User: The target is the FeoA domain protein from Fannyhessea vaginae: MQQNKTVEIHGMSGDCMPLSFMREGSVCRVCAVRGNDDTKHHITSLGFVDGALVEIISKLSGSVIVRIKGTTFGIGSEIARRIYVH

The starting nanobody is: EVQLLESGGGEVQPGGSLRLSCAASGFTISSYYMSWYRQAPGKQREWVSTINYGGSTYYAESVKGRFTISRDNAKNTLYLQMSSLRAEDTAVYYCAKHPFEIWALNGGPFEYWGQGTLVTVKP

Backbone model:
Amino acid sequence: MQQNKTVEIHGMSGDCMPLSFMREGSVCRVCAVRGNDDTKHHITSLGFVDGALVEIISKLSGSVIVRIKGTTFGIGSEIARRIYVH
Amino acid sequence: EVQLLESGGGEVQPGGSLRLSCAASGFTISSYYMSWYRQAPGKQREWVSTINYGGSTYYAESVKGRFTISRDNAKNTLYLQMSSLRAEDTAVYYCAKHPFEIWALNGGPFEYWGQGTLVTVKP
Repeated sequence: MQQNKTVEIHGMSGDCMPLSFMREGSVCRVCAVRGNDDTKHHITSLGFVDGALVEIISKLSGSVIVRIKGTTFGIGSEIARRIYVH
Repeated sequence: EVQLLESGGGEVQPGGSLRLSCAASGFTISSYYMSWYRQAPGKQREWVSTINYGGSTYYAESVKGRFTISRDNAKNTLYLQMSSLRAEDTAVYYCAKHPFEIWALNGGPFEYWGQGTLVTVKP
């Protein structure tokens, strides 16, 4: 499907990856949030919007603790896979 | 209707133990991330502990090693076993249901909350 053999990669922005893949102590920026409308609205309402700075505080069992705009959140694995960062 | 009813609070001496319970109705607790929070007089509400779908547990640094979150799915009840209690643990303790797999460490506007149970650690 799509324009060429790399279209899926371009659709996700070539250097964006799920938040769940980031290492502890790294700092990254939100590039996309995926999911149904309710989930996206909830995540973006917490400050996970394009360009927002995210600090990875710790990771445990697929969950991550992150800081964004001075607020610290625990994020379960399903949601961490829907937040894309670079 | 979602209801959360905390119990088990009371007065205790330093070094003592208490077990808090949170009876849930209107939903199945094993299907949601569930948490305990606490609020001391004049302070912001703070996160204490969370248990996920699979039973994995997370703790605030201030309670790690002293508190244990657990649940009994047959009774639809969340627990917080507190030991080695200190004066700074004095607070109203709240049970919270998270509608998503996200919890703000000072609580958020989307959680369902119980009425709280008071824990007082006497000097």

Where do they meet?

Model: Every structure and outcome here is computed, not measured. With each chain numbered sequentially, binder CDR3 residues E101, W103 and L105 form backbone hydrogen bonds with target G76, G74 and T72, along a strand and adjoining loop. Binder I102 sits among target L46, F73 and I79, while CDR1 and CDR2 add flanking contacts.

User: Take Y to F at position 58, E to R at position 101 and F to V at position 110. The originals touch target L60/S63, G76/E78/I79 and H42/L46, respectively. Does this variant hold on more tightly?

Model: Seemingly not; its predicted grip loosens greatly. No reliable pose emerges, so no single swap can be blamed.

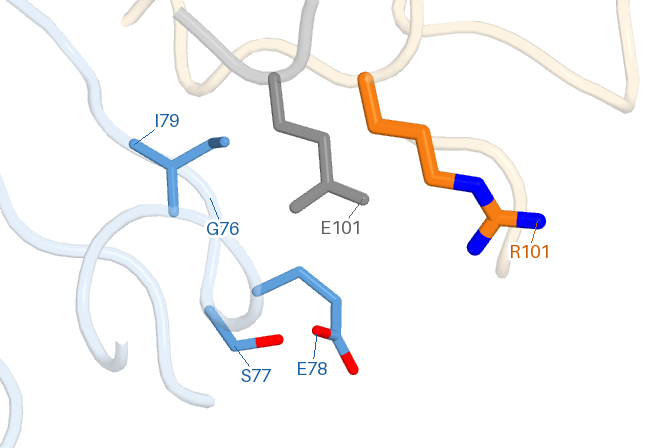
E to R at position 101, overlaid on the earlier pose near target G76–I79, with the old side chain gray, the new orange and the target blue. Only one of the repeated predictions is pictured each time, with dashes for its possible hydrogen bonds; the discussion ignores those that don't recur across predictions.

User: Is the binder improved by N to D at position 52, F to P at position 100 and A to S at position 104? N52 lacks steady contact, F100 touches target H42, and A104 touches target F73.

Model: It appears not; modelled binding worsens sharply, with no dependable pose to explain why.

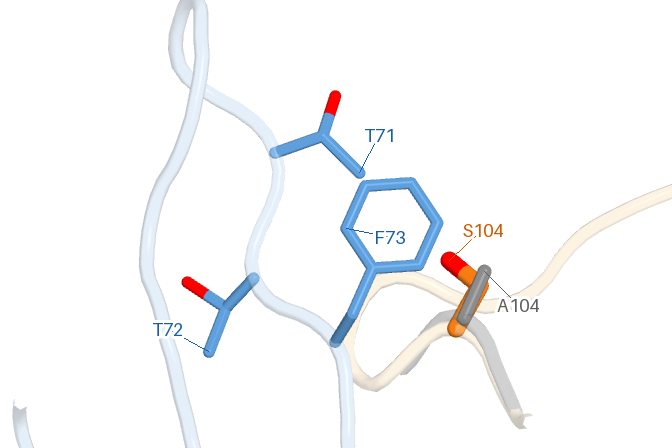
A to S at position 104, near target T71–F73.

User: Tighter or looser after T to N at position 57 and L to D at position 105? T57 has no stable contact; L105 lies against target T72 and F73.

Model: Looser, by prediction. D105 keeps the backbone bond but loses target F73, plausibly because a carboxylate suits that aromatic surface poorly. N57 still lacks contact, though its effect isn't isolated.

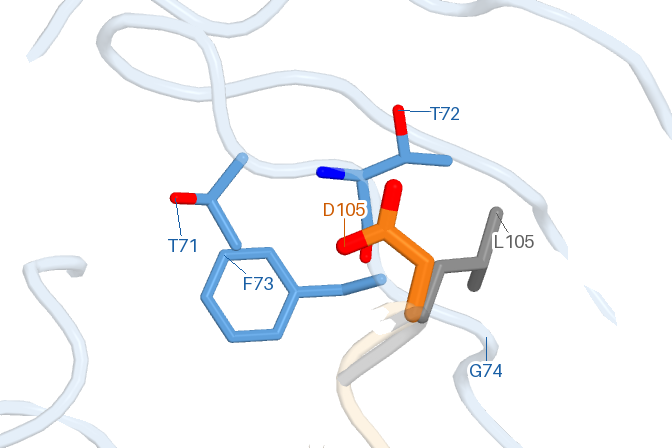
L to D at position 105, near target T71–G74.

User: I'm considering ordering F to S at position 100, replacing the ring against target H42. Better or worse?

Model: Much worse; predicted binding drops and the pose becomes uncertain. A small polar side chain probably cannot replace the ring's support in this design.

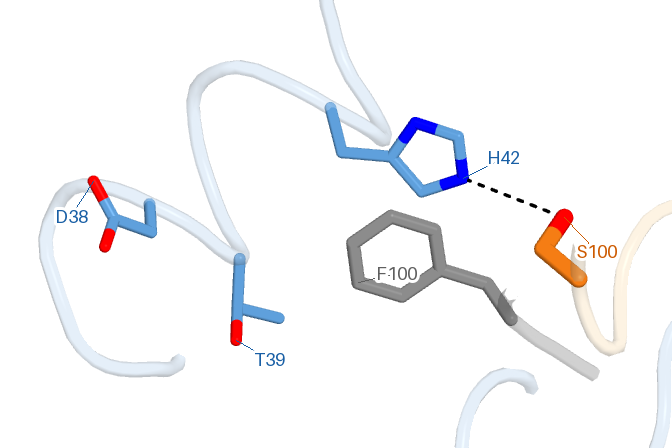
F to S at position 100, near target D38, T39 and H42.

User: What is expected from S to N at position 56, which has no steady target contact?

Model: Binding is predicted to stay about the same. N56 finds no lasting partner either, and the starting sequence remains the working design.

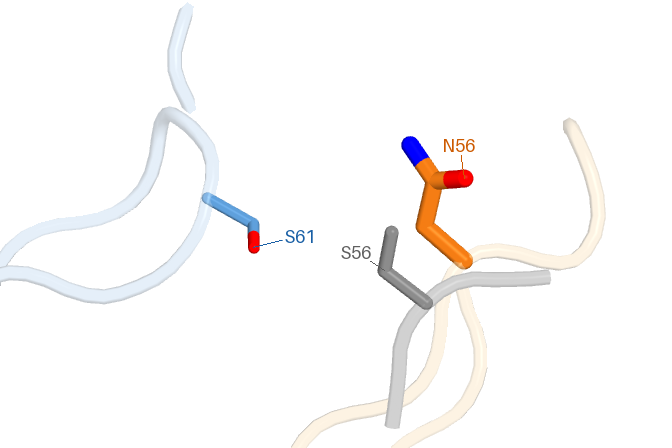
S to N at position 56, near target S61.

User: Take E to G at position 101, A to S at position 104 and L to K at position 105. The originals rest against target E78/I79, F73 and T72/F73, respectively. Is the hold tighter?

Model: Seemingly not; the computed grip loosens. The backbone pairing survives and S104 still touches target F73, but positions 101 and 105 lose their packing. Either loss could contribute.

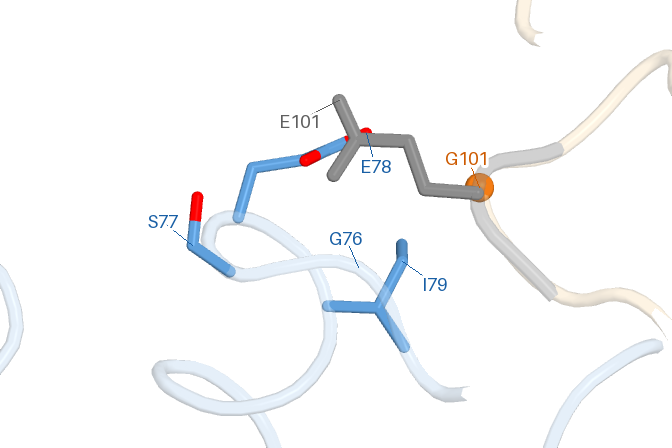
E to G at position 101, near target G76–I79.

User: Do Y to Q at position 33, W to T at position 103 and L to E at position 105 improve it? The originals contact target G76, G74 and T72/F73, respectively.

Model: It appears not; predicted binding worsens greatly, with no trustworthy pose. Replacing bulky hydrophobic groups with polar ones may undermine the strand pairing.

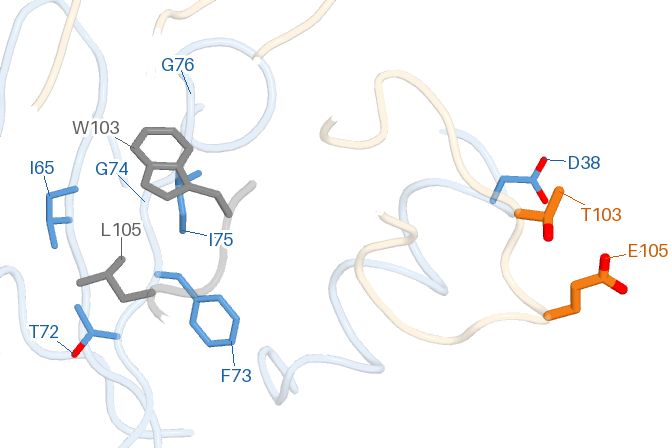
W to T at position 103 and L to E at position 105, overlaid on the earlier pose near target I65 and T72–G76.

User: Tighter or looser with just F to P at position 100 and A to S at position 104, which touch target H42 and F73?

Model: Far looser in the prediction, again without a settled pose. The pair is damaging even without the position 52 swap, but their shares remain unresolved.

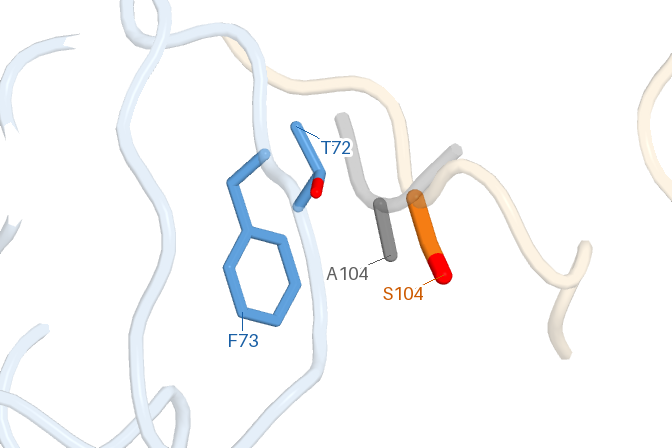
A to S at position 104, near target T72 and F73.

User: Would I be ordering a better binder with Y to N at position 33, E to V at position 101 and W to L at position 103? The originals meet target G76, G76/E78/I79 and G74, respectively.

Model: No; expected binding drops steeply, and the placement is unreliable. Losing both aromatic side chains may matter, but neither swap is isolated.

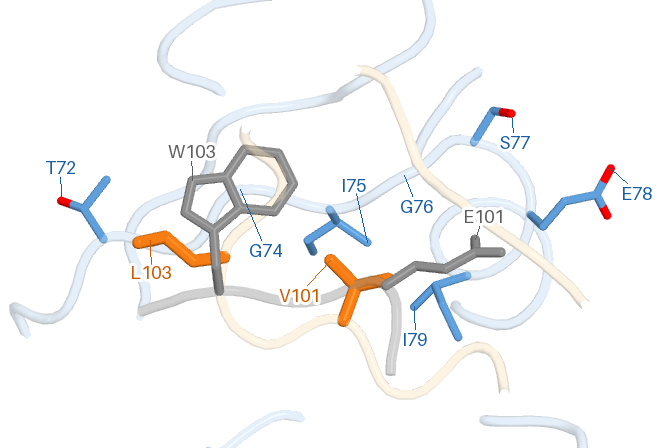
W to L at position 103 and E to V at position 101, near target G74–I79.

User: What is expected from I to L at position 102, nestled among target L46, F73 and I79?

Model: Binding is predicted to diminish. L102 keeps target L46 and gains I75, but loses F73 and I79. Both side chains are hydrophobic and equally sized, so branching seems to matter.

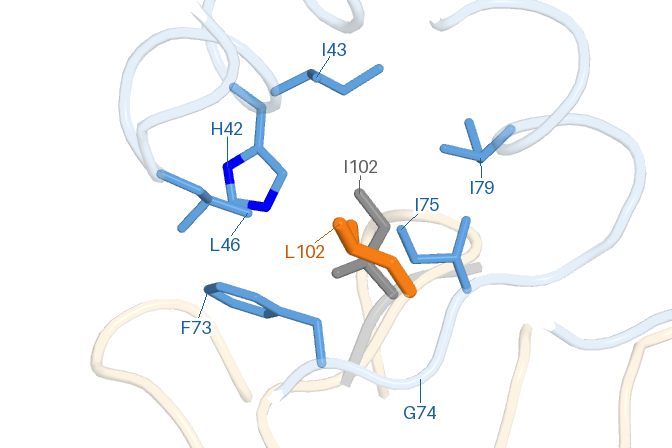
I to L at position 102, near target L46, F73, I75 and I79.

User: Does H to N at position 98, which lacks steady target contact, tighten the hold?

Model: Seemingly yes; predicted binding improves, making this the working design. N98 makes no steady contact either, but binder F100 gains target D38, and binder E101 adds contacts with target G76 and I79. Binder F110 loses target H42. The swap may act indirectly by reshaping CDR3.

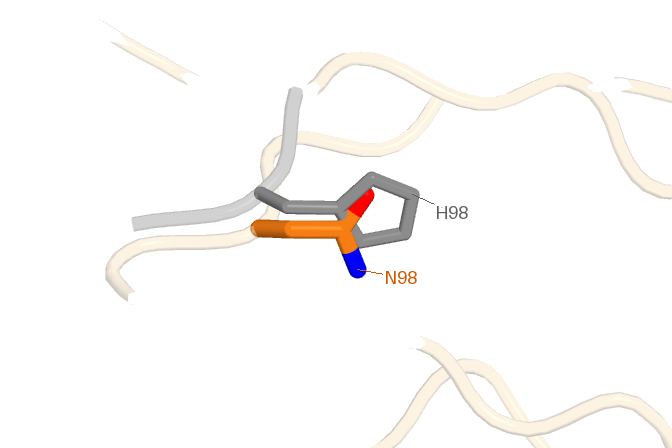
H to N at position 98, with no target residue close enough to draw.

User: Is it improved by A to N at position 104 and N to D at position 106? A104 touches target F73; N106 currently hydrogen-bonds to the backbone of target G70 and T72.

Model: It appears so in the prediction, and both swaps carry forward. N104 keeps target F73. D106 loses target G70 but nestles against T72, bonding to its backbone and side chain. Binder P99 and L105 gain target H42 and I65, respectively. A carboxylate accepting threonine's hydrogen bond may help, though the credit belongs to the pair.

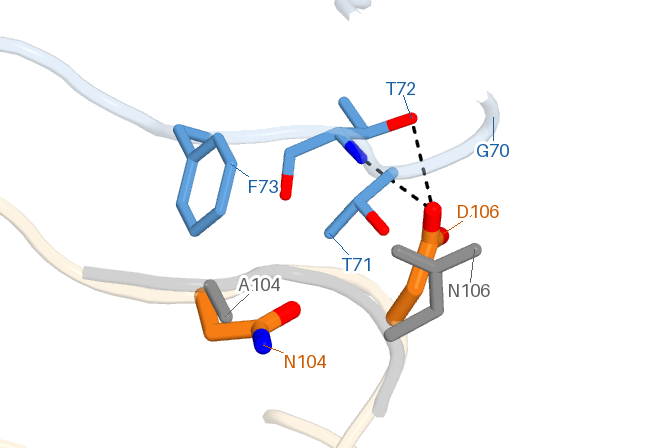
N to D at position 106 and A to N at position 104, near target G70–F73.

User: Tighter or looser after S to R at position 56, Y to D at position 58 and L to I at position 105? S56 grazes target S61, Y58 covers target L60 and hydrogen-bonds to S61 and S63, and L105 touches target I65, T72 and F73.

Model: Looser, as modelled. R56 leans on target S61 and I105 preserves leucine's contacts, but D58 retains only target L60. Losing tyrosine's ring and hydrogen bonds is a plausible cause.

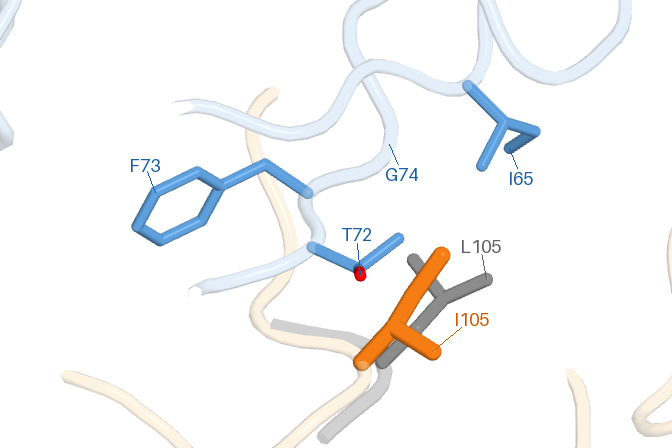
L to I at position 105, near target I65, T72 and F73.

User: I might order P to T at position 99 with W to N at position 103. The originals touch target H42 and G74, respectively. Better or worse than the working design?

Model: Far worse; computed binding drops, leaving no convincing pose. Proline's rigidity or tryptophan's bulk may have been supporting the loop.

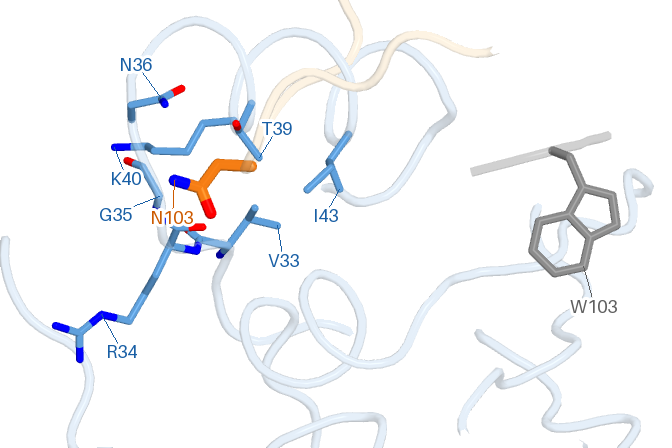
W to N at position 103, overlaid on the earlier pose, with target V33–N36, T39, K40 and I43.

User: What is expected from S to I at position 56, E to G at position 101 and P to I at position 109? S56 brushes target S61, E101 contacts target G76, E78 and I79, and P109 has no steady partner.

Model: Binding is predicted to improve, so all three join the working design. I56 and I109 add no contacts, and G101 keeps only its backbone bond to target G76. Binder Y33 and Y53 now reach target E78, Y33 with a hydrogen bond. Removing an acid beside that glutamate may ease repulsion and make room. However, glycine also appeared in an earlier losing combination, so it cannot take sole credit.

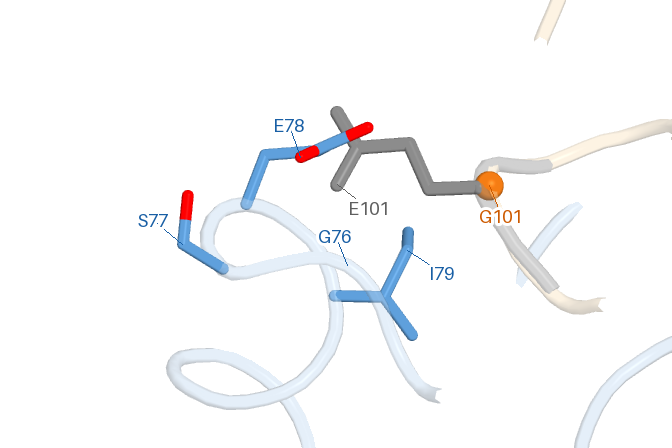
E to G at position 101, near target G76–I79.

User: Take Y to R at position 53, Y to G at position 58 and F to M at position 110. The originals touch target E78, L60/S61/S63 and H42/L46/F73, respectively. Does this variant hold more tightly?

Model: Seemingly not; its predicted grip loosens greatly. R53 forms a salt bridge with target E78, but G58 and M110 lose steady contact, which probably outweighs it.

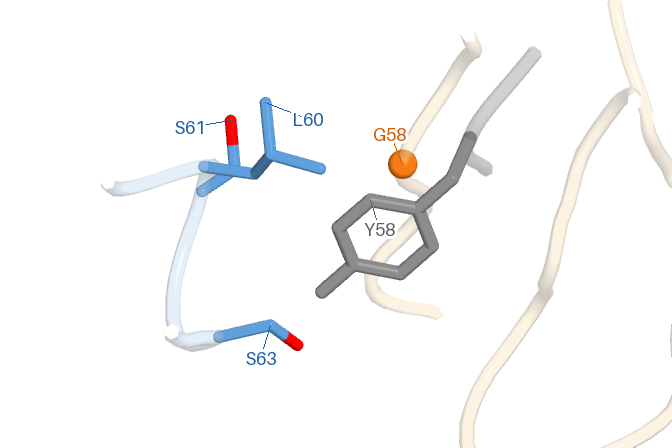
Y to G at position 58, near target L60, S61 and S63.

User: Is the binder improved by G to L at position 101, where only the backbone bonds to target G76?

Model: It appears not; modelled binding worsens sharply. L101 keeps that bond and touches target E78 and I79, but binder Y33 loses its hold on E78. Leucine may crowd out a more useful interaction.

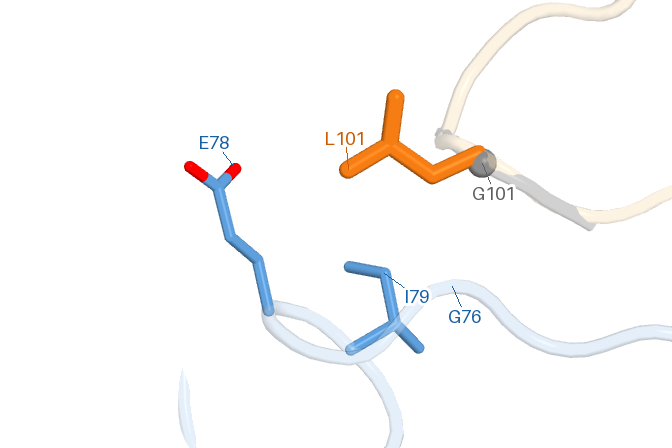
G to L at position 101, near target G76, E78 and I79.

User: Tighter or looser after F to P at position 100 alone? F100 now touches target D38, T39 and H42.

Model: Neither, really; predicted binding is similar, so F100 stays. P100 only grazes target I79, and binder Y33 and F110 lose some packing, while binder P99 regains target H42, perhaps compensating. Proline's earlier poor results came with other swaps and a different background.

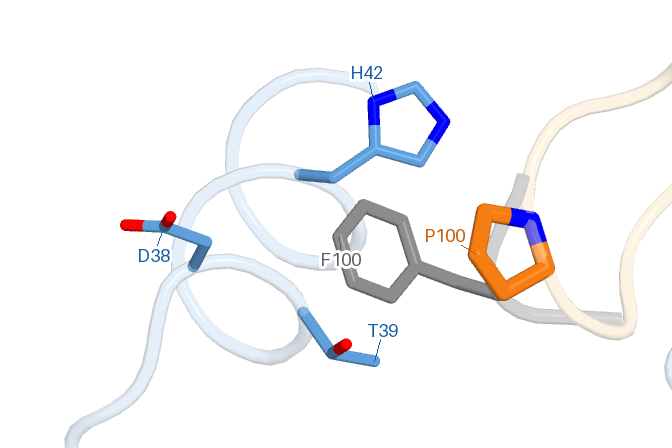
F to P at position 100, near target D38, T39 and H42.

User: I'm weighing an order for F to L at position 110, which touches target H42, L46 and F73. Better or worse?

Model: Neither; expected binding is about the same, and F110 stays. L110 touches only target F73, so the contacts don't explain this tolerance.

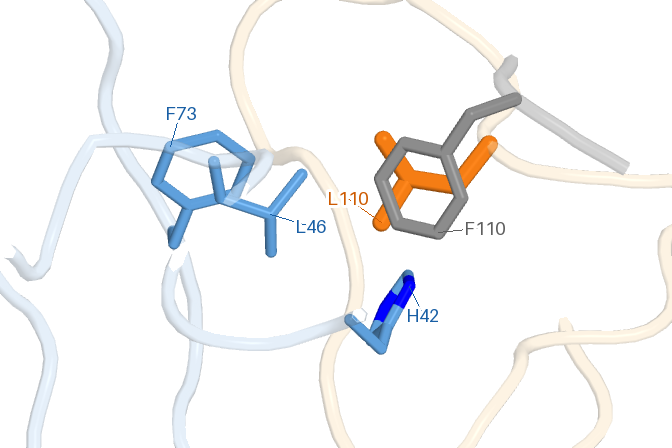
F to L at position 110, near target H42, L46 and F73.

User: Which design comes out best overall?

Model: The one carrying I56, N98, G101, N104, D106 and I109, predicted to bind far better than the start, with a confidently modelled interface: EVQLLESGGGEVQPGGSLRLSCAASGFTISSYYMSWYRQAPGKQREWVSTINYGGITYYAESVKGRFTISRDNAKNTLYLQMSSLRAEDTAVYYCAKNPFGIWNLDGGIFEYWGQGTLVTVKP

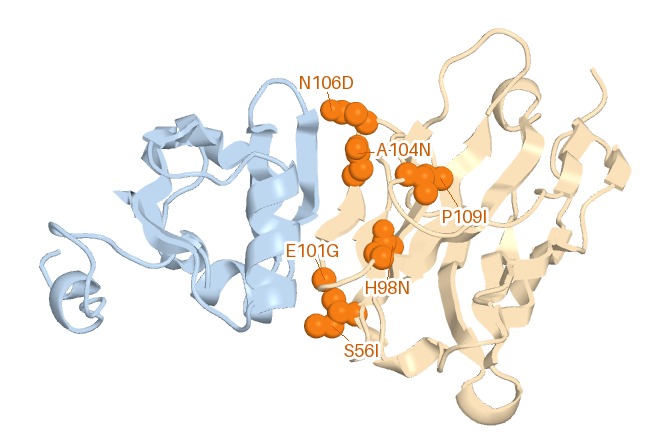
The final complex, with the target pale blue, the binder pale orange and changed side chains as orange spheres.

User: What does this target want from a binder?

Model: The predictions favor a CDR3 whose backbone at positions 101, 103 and 105 pairs with target G76, G74 and T72. Around it, they favor isoleucine at 102 for the hydrophobic patch, probably tryptophan at 103, a nonpolar side chain at 105, and N104 together with D106. Binder Y58 covers target L60, S61 and S63, while glycine at 101 seems to leave target E78 accessible to binder Y33 and Y53. Asparagine at 98 apparently helps indirectly.

Binder F100 and F110 meet the target helix around H42, although the final design tolerates proline at 100 or leucine at 110. The predictions discourage leucine at 101 or 102 and, in the starting design, serine at 100. Less certainly, since the swaps came in groups, they also discourage charge at 105 and removing the rings at 33, 58 or 103.